Researcher: The target is a DUF1636 domain-containing protein from Alphaproteobacteria: MSESCRPRLIICTTCRAGHALEEGAATPGARLHAALERVIEDAGAPVELQATACLANCDRGCSGAIAMRGKWTYLLGLLSPEHAADLLAYSAAYAASASGTVLPSRRPASLQRMVMGRVPPLEPAR

The starting binder is a nanobody, numbered sequentially along its chain: QVQLVESGGGSVQAGGSLRLSCAASGTTLRAYAIGWFRQAPGKEREGVAALSPAFGRTYYADSVKGRFTVSLDNAKNTVYLQMNSLKPEDTALYYCAARLAAFDLDLLEEEYNYWGQGTQVTVSA

Modelled complex:
């Protein structure tokens, strides 16, 4: 499978999501990224994982995005490290959708309200 | 390195109940779809039930619908198959199997990548 045929799951690792952290403690976003890295590796899942700087400030949740060539890019919020397995499941539904749209009823229940916005594809599907 | 271990099999009289367990190591089962399959002596292995915990979806073969229930205990990383109103024709070697999570569940064994070794269920008339 080529890299262009895989969804890219982007996680902000620098945002504290409104939490006060002990010195040296990993941010909630970094913890989410680490949890995702583990479940993707364990499952051999066809998902590219990318860390990024803060995408938006969230008082109570981590932020991220999901993108794939030819599909809408979705901005995600209200995430936490406990969502790693559900985010992986969601990424499969995203990849299976031609436009990348996954209606709330077809998302994991924990992620039904995570979509903060979307951006149309920059290049048309081939 | 995903390992699945079934347990809870045994002998029971018709009309009885058993609960099978499928414990996993090396991964979190919530990231998967989990299926139960069975093989009776001299028959092809057939799908029984499936669960996709992340999507909250279950699927049952017609032969067991209403009698069997599949569930997941996240804390124990274990899937259960509760089998009620057992019949002699339920006698088989039962396997649990796992694949990546999917919204649309199926019982096509070629879609499942990880398999346990099986646990025997025997139902006496």
């Amino acid at each position: 499978m080529s890299e262009s045929c895989r969804p890219r799951l982007i996680i902000c690792t620098t945002c504290r999501a409104g939490h006060a952290l002990e010195e040296g403690a990993a941010t909630p976003g970094a913890r989410l990224h680490a949890a995702l890295e583990r479940v993707i590796e364990d499952a051999g899942a066809p998902v590219e994982l990318q860390a990024t700087a803060c995408l938006a400030n969230c008082d109570r949740g981590c932020s991220g995005a999901i993108a794939m060539r030819g599909k809408w890019t979705y901005l995600l919020g209200l995430l936490s490290p406990e969502h790693a397995a559900d985010l992986l499941a969601y990424s499969a539904a995203y990849a299976a959708s031609a436009s990348g749209t996954v209606l709330p009823s077809r998302r994991p229940a924990s992620l039904q309200r995570m979509v903060m916005g979307r951006v149309p594809p920059l290049e048309p599907a081939r | 390195q995903v390992q699945l271990v079934e347990s809870g099999g045994g002998s029971v009289q018709a009309g009885g109940s058993l609960r099978l367990s499928c414990a996993a190591s090396g991964t979190t089962l919530r990231a998967y779809a989990i299926g139960w399959f069975r093989q009776a002596p001299g028959k092809e292995r057939e799908g029984v039930a499936a669960l996709s915990p992340a999507f909250g979806r279950t699927y049952y073969a017609d032969s067991v619908k209403g009698r069997f229930t599949v569930s997941l205990d996240n804390a124990k990383n274990t899937v259960y198959l509760q089998m009620n109103s057992l019949k002699p024709e339920d006698t088989a070697l039962y396997y649990c199997a796992a694949r990546l999570a999917a919204f649309d569940l199926d019982l096509l064994e070629e879609e499942y990548n990880y398999w346990g070794q099986g646990t025997q269920v025997t139902v006496s008339a």

Where does it sit?

Modeller: On an alanine-rich helical surface of the target that includes Asp42, Ala43, Ala85, Asp86 and Ala89, and on nearby loops carrying Ala45 and Arg106. All structures and binding changes here are computed predictions, not measurements.

Researcher: The binder's Arg30, in CDR1, packs against target Ala85 and Asp86 and forms a salt bridge with the latter. Evaluate R30V: better, worse or equivalent?

Modeller: Predicted to be far worse, with no reliable binding arrangement. Valine is short and uncharged, so losing the salt bridge is the likely cause. The starting design remains the current lead.

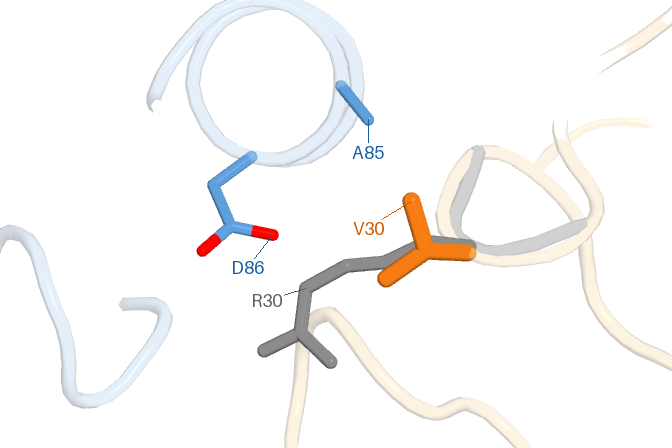
R30V laid onto the earlier pose by target Ala85 and Asp86, with the old side chain gray, the new one orange and target residues blue. In every panel, a dashed line is a polar contact in that particular model; the text counts only contacts that most of the models share.

Researcher: Leu100, in CDR3, rests on target Ala45. Classify the effect of L100A on binding.

Modeller: Decreased, in the prediction, so leucine stays. Alanine makes no consistent contact and is probably too short to reach this nonpolar patch.

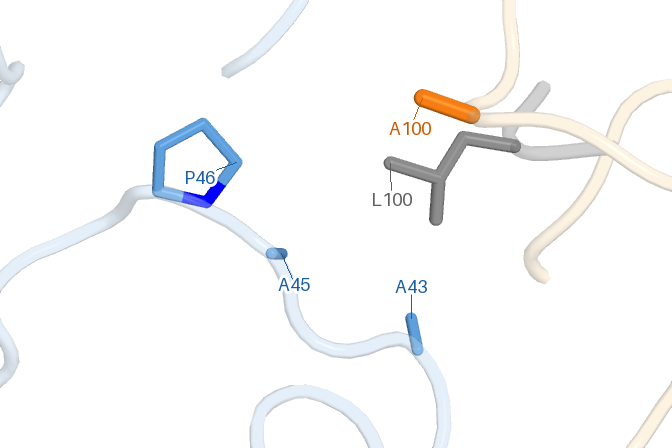
L100A with target Ala43, Ala45 and Pro46.

Researcher: Next door, the binder's Ala101 lies against target Ala89. What happens with A101L?

Modeller: Predicted binding deteriorates sharply, and the substitution is dropped. No dependable pose emerges. I infer that two alanines meeting closely leave no room for leucine.

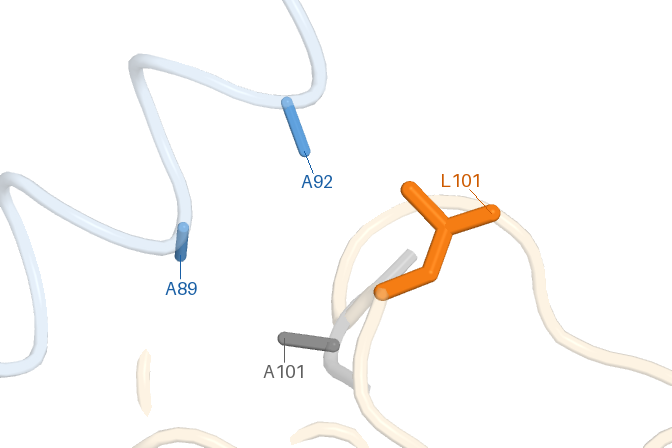
A101L laid onto the earlier pose, with target Ala89 and Ala92.

Researcher: Glu111, in CDR3, has no stable contact with the target. Is E111K a weaker or stronger partner?

Modeller: Stronger, the prediction suggests, and it becomes the current lead. Lys111 makes no stable contact either, so contacts don't explain the gain. Reversing a charge in this acidic loop might ease repulsion within it or with the target's acidic residues.

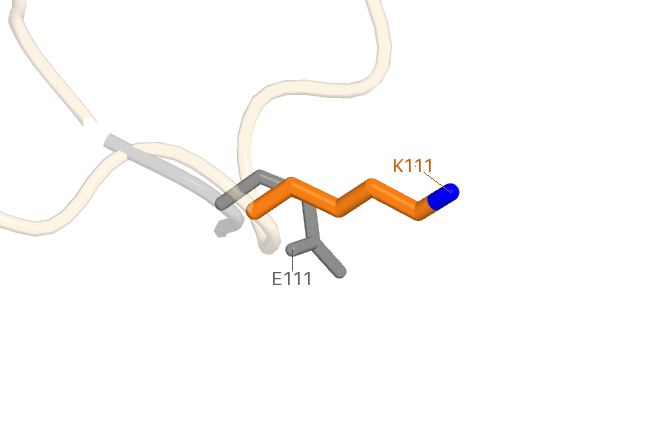
E111K, with no target residue close enough to draw.

Researcher: Back to Arg30 and its salt bridge with target Asp86. Should I expect R30Y to leave binding intact or change it?

Modeller: Expect a large change for the worse, so arginine stays. The variant has no convincing pose. Tyrosine offers bulk and a hydrogen-bonding group, which apparently cannot replace a positive charge.

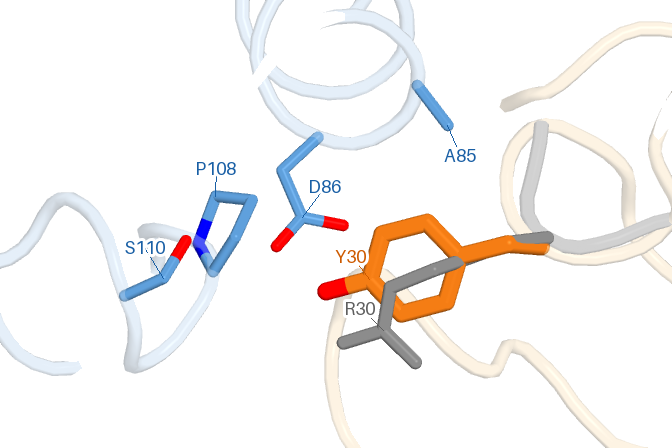
R30Y laid onto the earlier pose, with target Ala85, Asp86, Pro108 and Ser110.

Researcher: The binder's Ala54, in CDR2, packs against target Asp86. In which direction does A54G push binding?

Modeller: Steeply downward, as modelled, and it is not kept. Glycine only grazes target Asp86, Pro108 and Ala109. The methyl group probably fills a small space, and removing it may also loosen the loop.

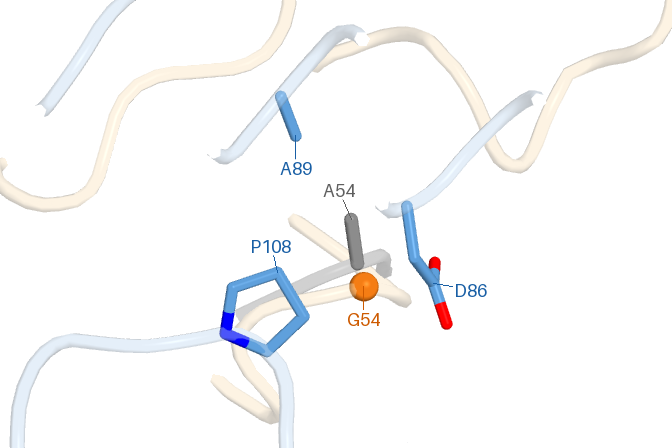
A54G with target Asp86, Ala89 and Pro108.

Researcher: Asp104, in CDR3, forms a salt bridge with target Arg106. How would you evaluate D104E?

Modeller: About equivalent in predicted binding, so the current lead stands. Glutamate keeps the bridge, presumably because the flexible arginine accommodates either length of acid.

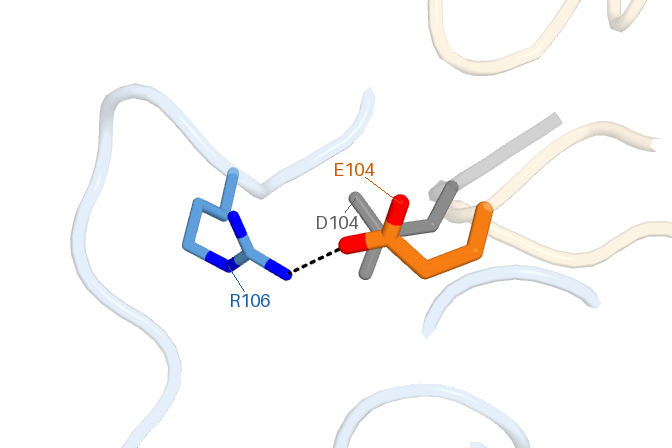
D104E with target Arg106.

Researcher: Tyr32, in CDR1, sits against target Ala43. Does Y32M increase binding, decrease it or leave it unchanged?

Modeller: Predicted binding increases, making this the current lead. Methionine keeps that contact, while the binder's Thr27 settles against target Asp42 and its Leu100 reaches target Ala43. A slimmer, flexible side chain may let its neighbours approach the helix more closely.

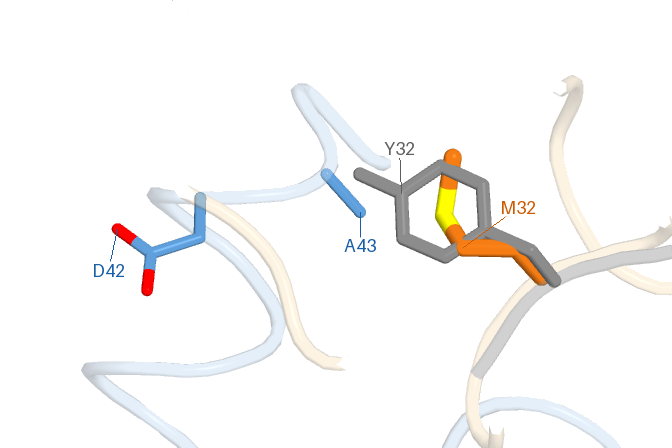
Y32M with target Asp42 and Ala43.

Researcher: Phe103, in CDR3, packs against target Arg106. What happens when the binder carries F103P?

Modeller: Computed binding deteriorates, and phenylalanine stays. Proline touches target Ala93 and Ala96 instead. The binder's Ala54 gains target Pro108, but its Thr27, Met32 and Phe55 lose their contacts with target Asp42, Ala43 and Arg106 respectively. Binder Arg57 also comes near Arg106, pairing like charges. Losing the ring against that arginine seems to shift the whole interface.

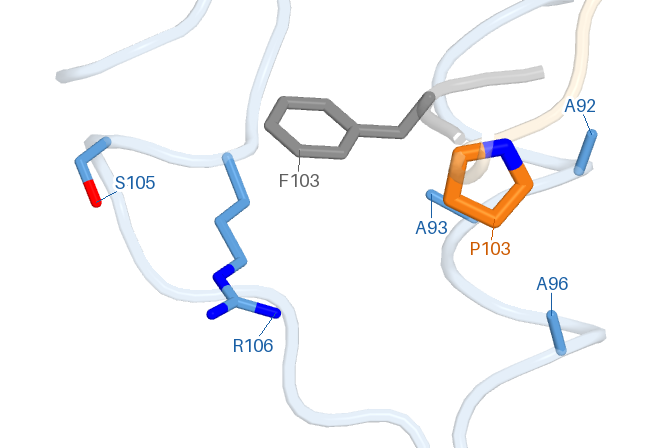
F103P with target Ala92, Ala93, Ala96, Ser105 and Arg106.

Researcher: The binder's Ala31, in CDR1, contacts target Ala85. Is A31D a weaker or stronger partner?

Modeller: Much weaker, by prediction, and it is discarded. The complex has no trustworthy arrangement. Aspartate probably crowds a tight, nonpolar contact, and nearby target Asp86 may repel it.

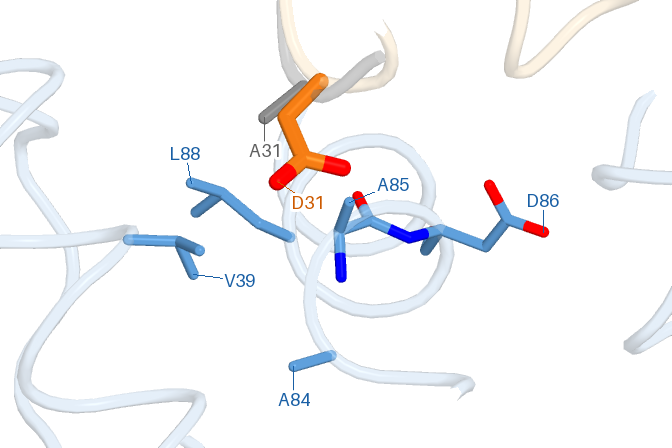
A31D laid onto the earlier pose, with target Val39, Ala84, Ala85, Asp86 and Leu88.

Researcher: Gly26, in CDR1, only brushes target Asp42. Should I expect G26V to change binding?

Modeller: Yes, the expected change is for the better, and this becomes the current lead. Valine packs against Asp42, and the binder's Thr27 gains a hydrogen bond to that residue's backbone, although Leu100 loses target Ala43. Valine likely adds packing surface and steadies the loop.

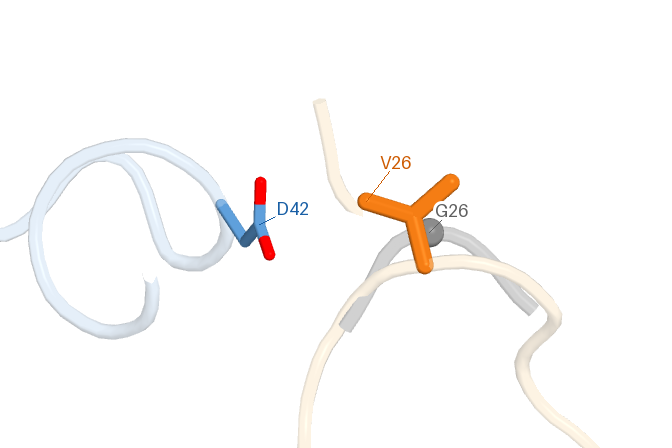
G26V with target Asp42.

Researcher: Besides making that hydrogen bond, Thr27 now packs against target Ala43. Which way does T27L push binding?

Modeller: Nowhere much; predicted binding stays put, as does the current lead. Leucine keeps the Ala43 contact but loses the hydrogen bond. The binder's Tyr114 gains one to the backbone of Ala43, which may compensate.

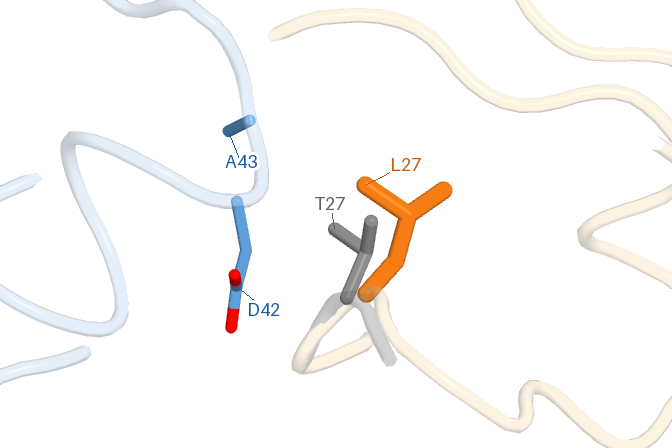
T27L with target Asp42 and Ala43.

Researcher: Return to the binder's Ala31, against target Ala85. Is A31N better, worse or equivalent?

Modeller: Far worse in the prediction, again without a reliable pose, so alanine stays. Asparagine is neutral, so charge alone is unlikely to explain the aspartate result. Size or polarity probably counts against both.

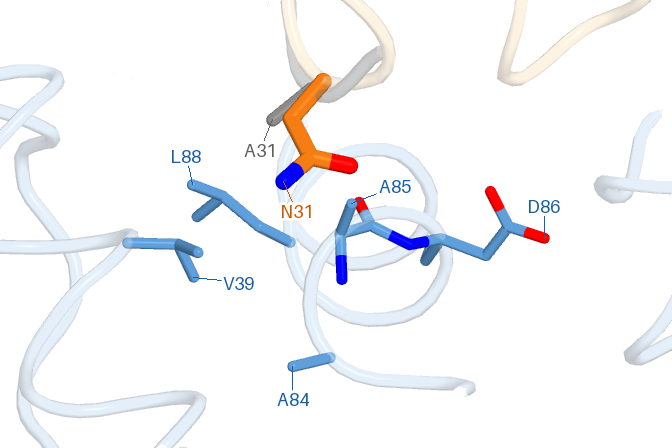
A31N laid onto the earlier pose, with target Val39, Ala84, Ala85, Asp86 and Leu88.

Researcher: The binder's Val26 packs against target Asp42. How would you classify V26N?

Modeller: Modelled binding is decreased, and valine is retained. Asparagine hardly reaches Asp42, and the binder's Thr27 loses its hydrogen bond. Since glycine also does less well, valine's branched, nonpolar shape seems to be what helps.

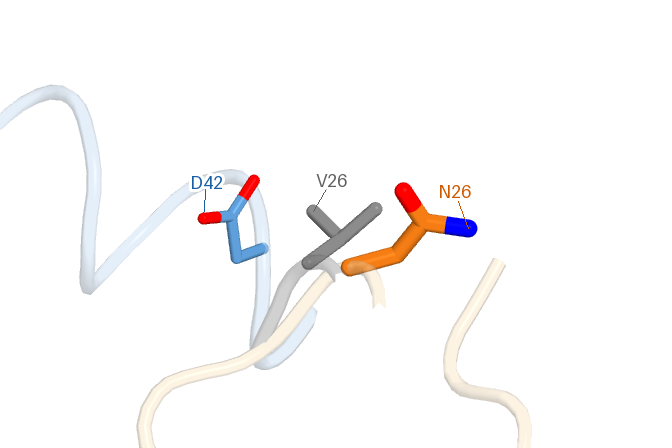
V26N with target Asp42.

Researcher: Arg30 still touches target Ala85 and pairs with Asp86. What happens with R30P?

Modeller: Predicted binding falls a long way, leaving the current lead in place. Proline just skims Ala85. The binder's Thr28 meets target Asp42 and its Tyr114 hydrogen-bonds to the backbone of target Ala43, but Thr27 loses its hydrogen bond. Proline may distort the loop, though what it shares with valine and tyrosine is the missing salt bridge.

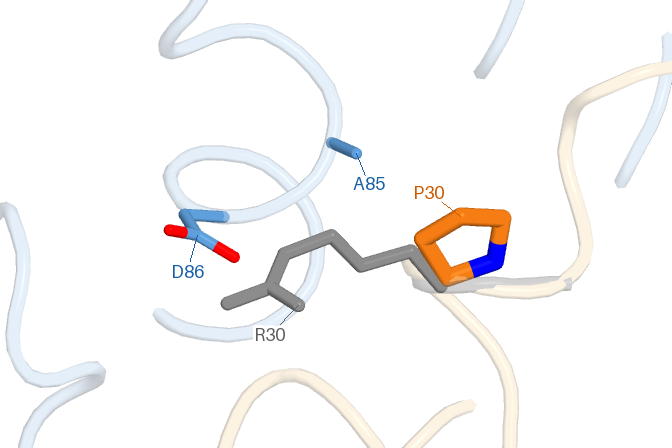
R30P with target Ala85 and Asp86.

Researcher: Consider Phe103 again, lying against target Arg106. Is F103D weaker or stronger?

Modeller: Much weaker, it appears from the prediction, and it is set aside. Aspartate scarcely touches the arginine, and the binder's Asp104 loses its salt bridge there. Thr27's hydrogen bond and Met32's contact with target Ala43 go too. As with proline, I infer that the ring is needed to support Arg106, and an opposite charge does not replace it.

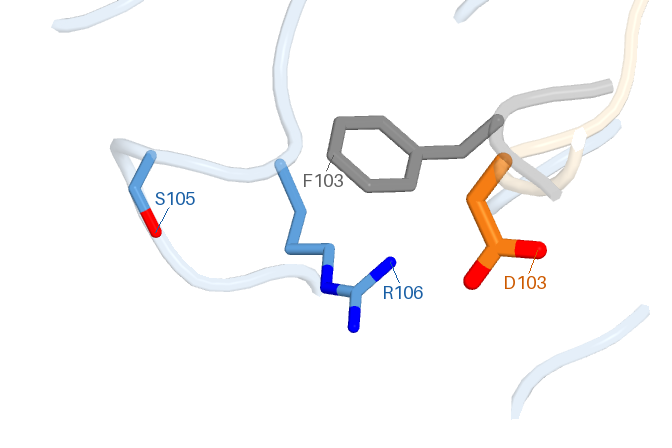
F103D with target Ser105 and Arg106.

Researcher: The binder's Ala54 now touches target Asp86 and Pro108. Should I expect A54Y to leave binding intact?

Modeller: No, expect a large loss, so alanine stays. No credible pose is found, probably because the ring is too big for the space. With glycine apparently too small, this position seems to select closely for size.

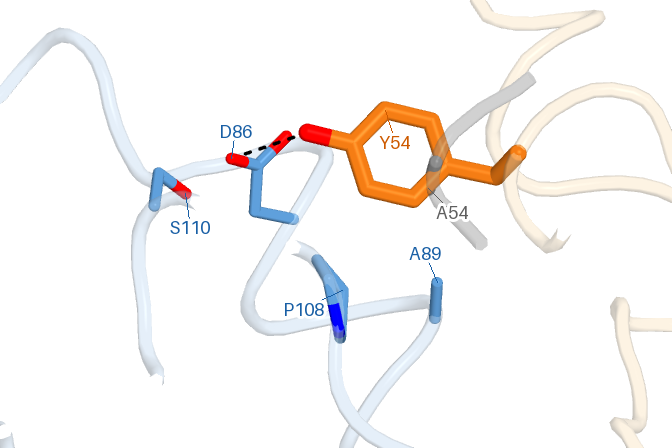
A54Y laid onto the earlier pose, with target Asp86, Ala89, Pro108 and Ser110.

Researcher: Tyr114, in CDR3, makes only glancing contact with target Ala43. In which direction does Y114M push binding?

Modeller: It stays about level in the prediction, and the substitution is not adopted. Methionine does pack against Ala43, but this seemingly peripheral contact brings no clear gain.

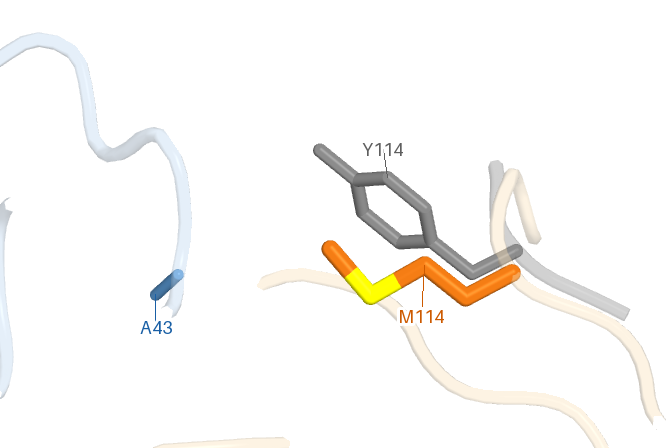
Y114M with target Ala43.

Researcher: Which design is best overall?

Modeller: The one carrying E111K, Y32M and G26V. It has a confidently modelled interface and is predicted to bind far better than the start: QVQLVESGGGSVQAGGSLRLSCAASVTTLRAMAIGWFRQAPGKEREGVAALSPAFGRTYYADSVKGRFTVSLDNAKNTVYLQMNSLKPEDTALYYCAARLAAFDLDLLEEKYNYWGQGTQVTVSA

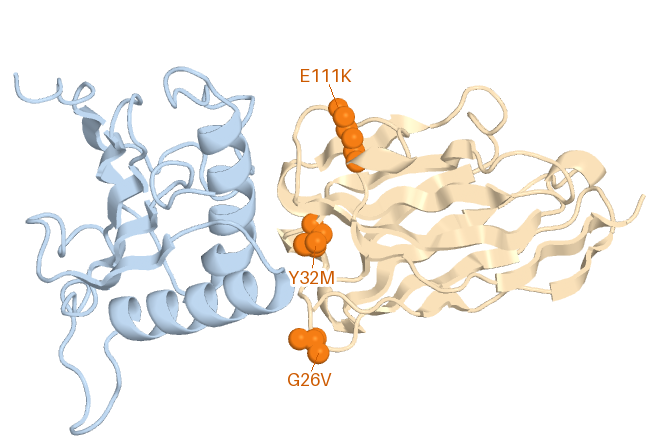
The final complex, with the target pale blue, the binder pale orange and side chains that differ from the start as orange spheres.

Researcher: What does this target want from a binder?

Modeller: The predictions favor a positive charge at binder position 30 for target Asp86. Target Arg106 suits an aromatic ring at 103 beside an acid of either length at 104. The binder's Phe55 spans target Ala89, Ala93 and Arg106 through Pro108, though no trial probes it.

They also favor alanine at binder positions 31, 54 and 101, where the fit looks tight. Along the target's stretch from Asp42 to Pro46, medium-sized nonpolar side chains do best: valine at 26, methionine at 32 and leucine at 100. Positions 27 and 114 tolerate the changes tried, and lysine is preferred to glutamate at 111 without a steady contact.

They argue against removing the charge at 30 or the ring at 103, enlarging those three alanines, trimming 54 or 100, and putting asparagine at 26.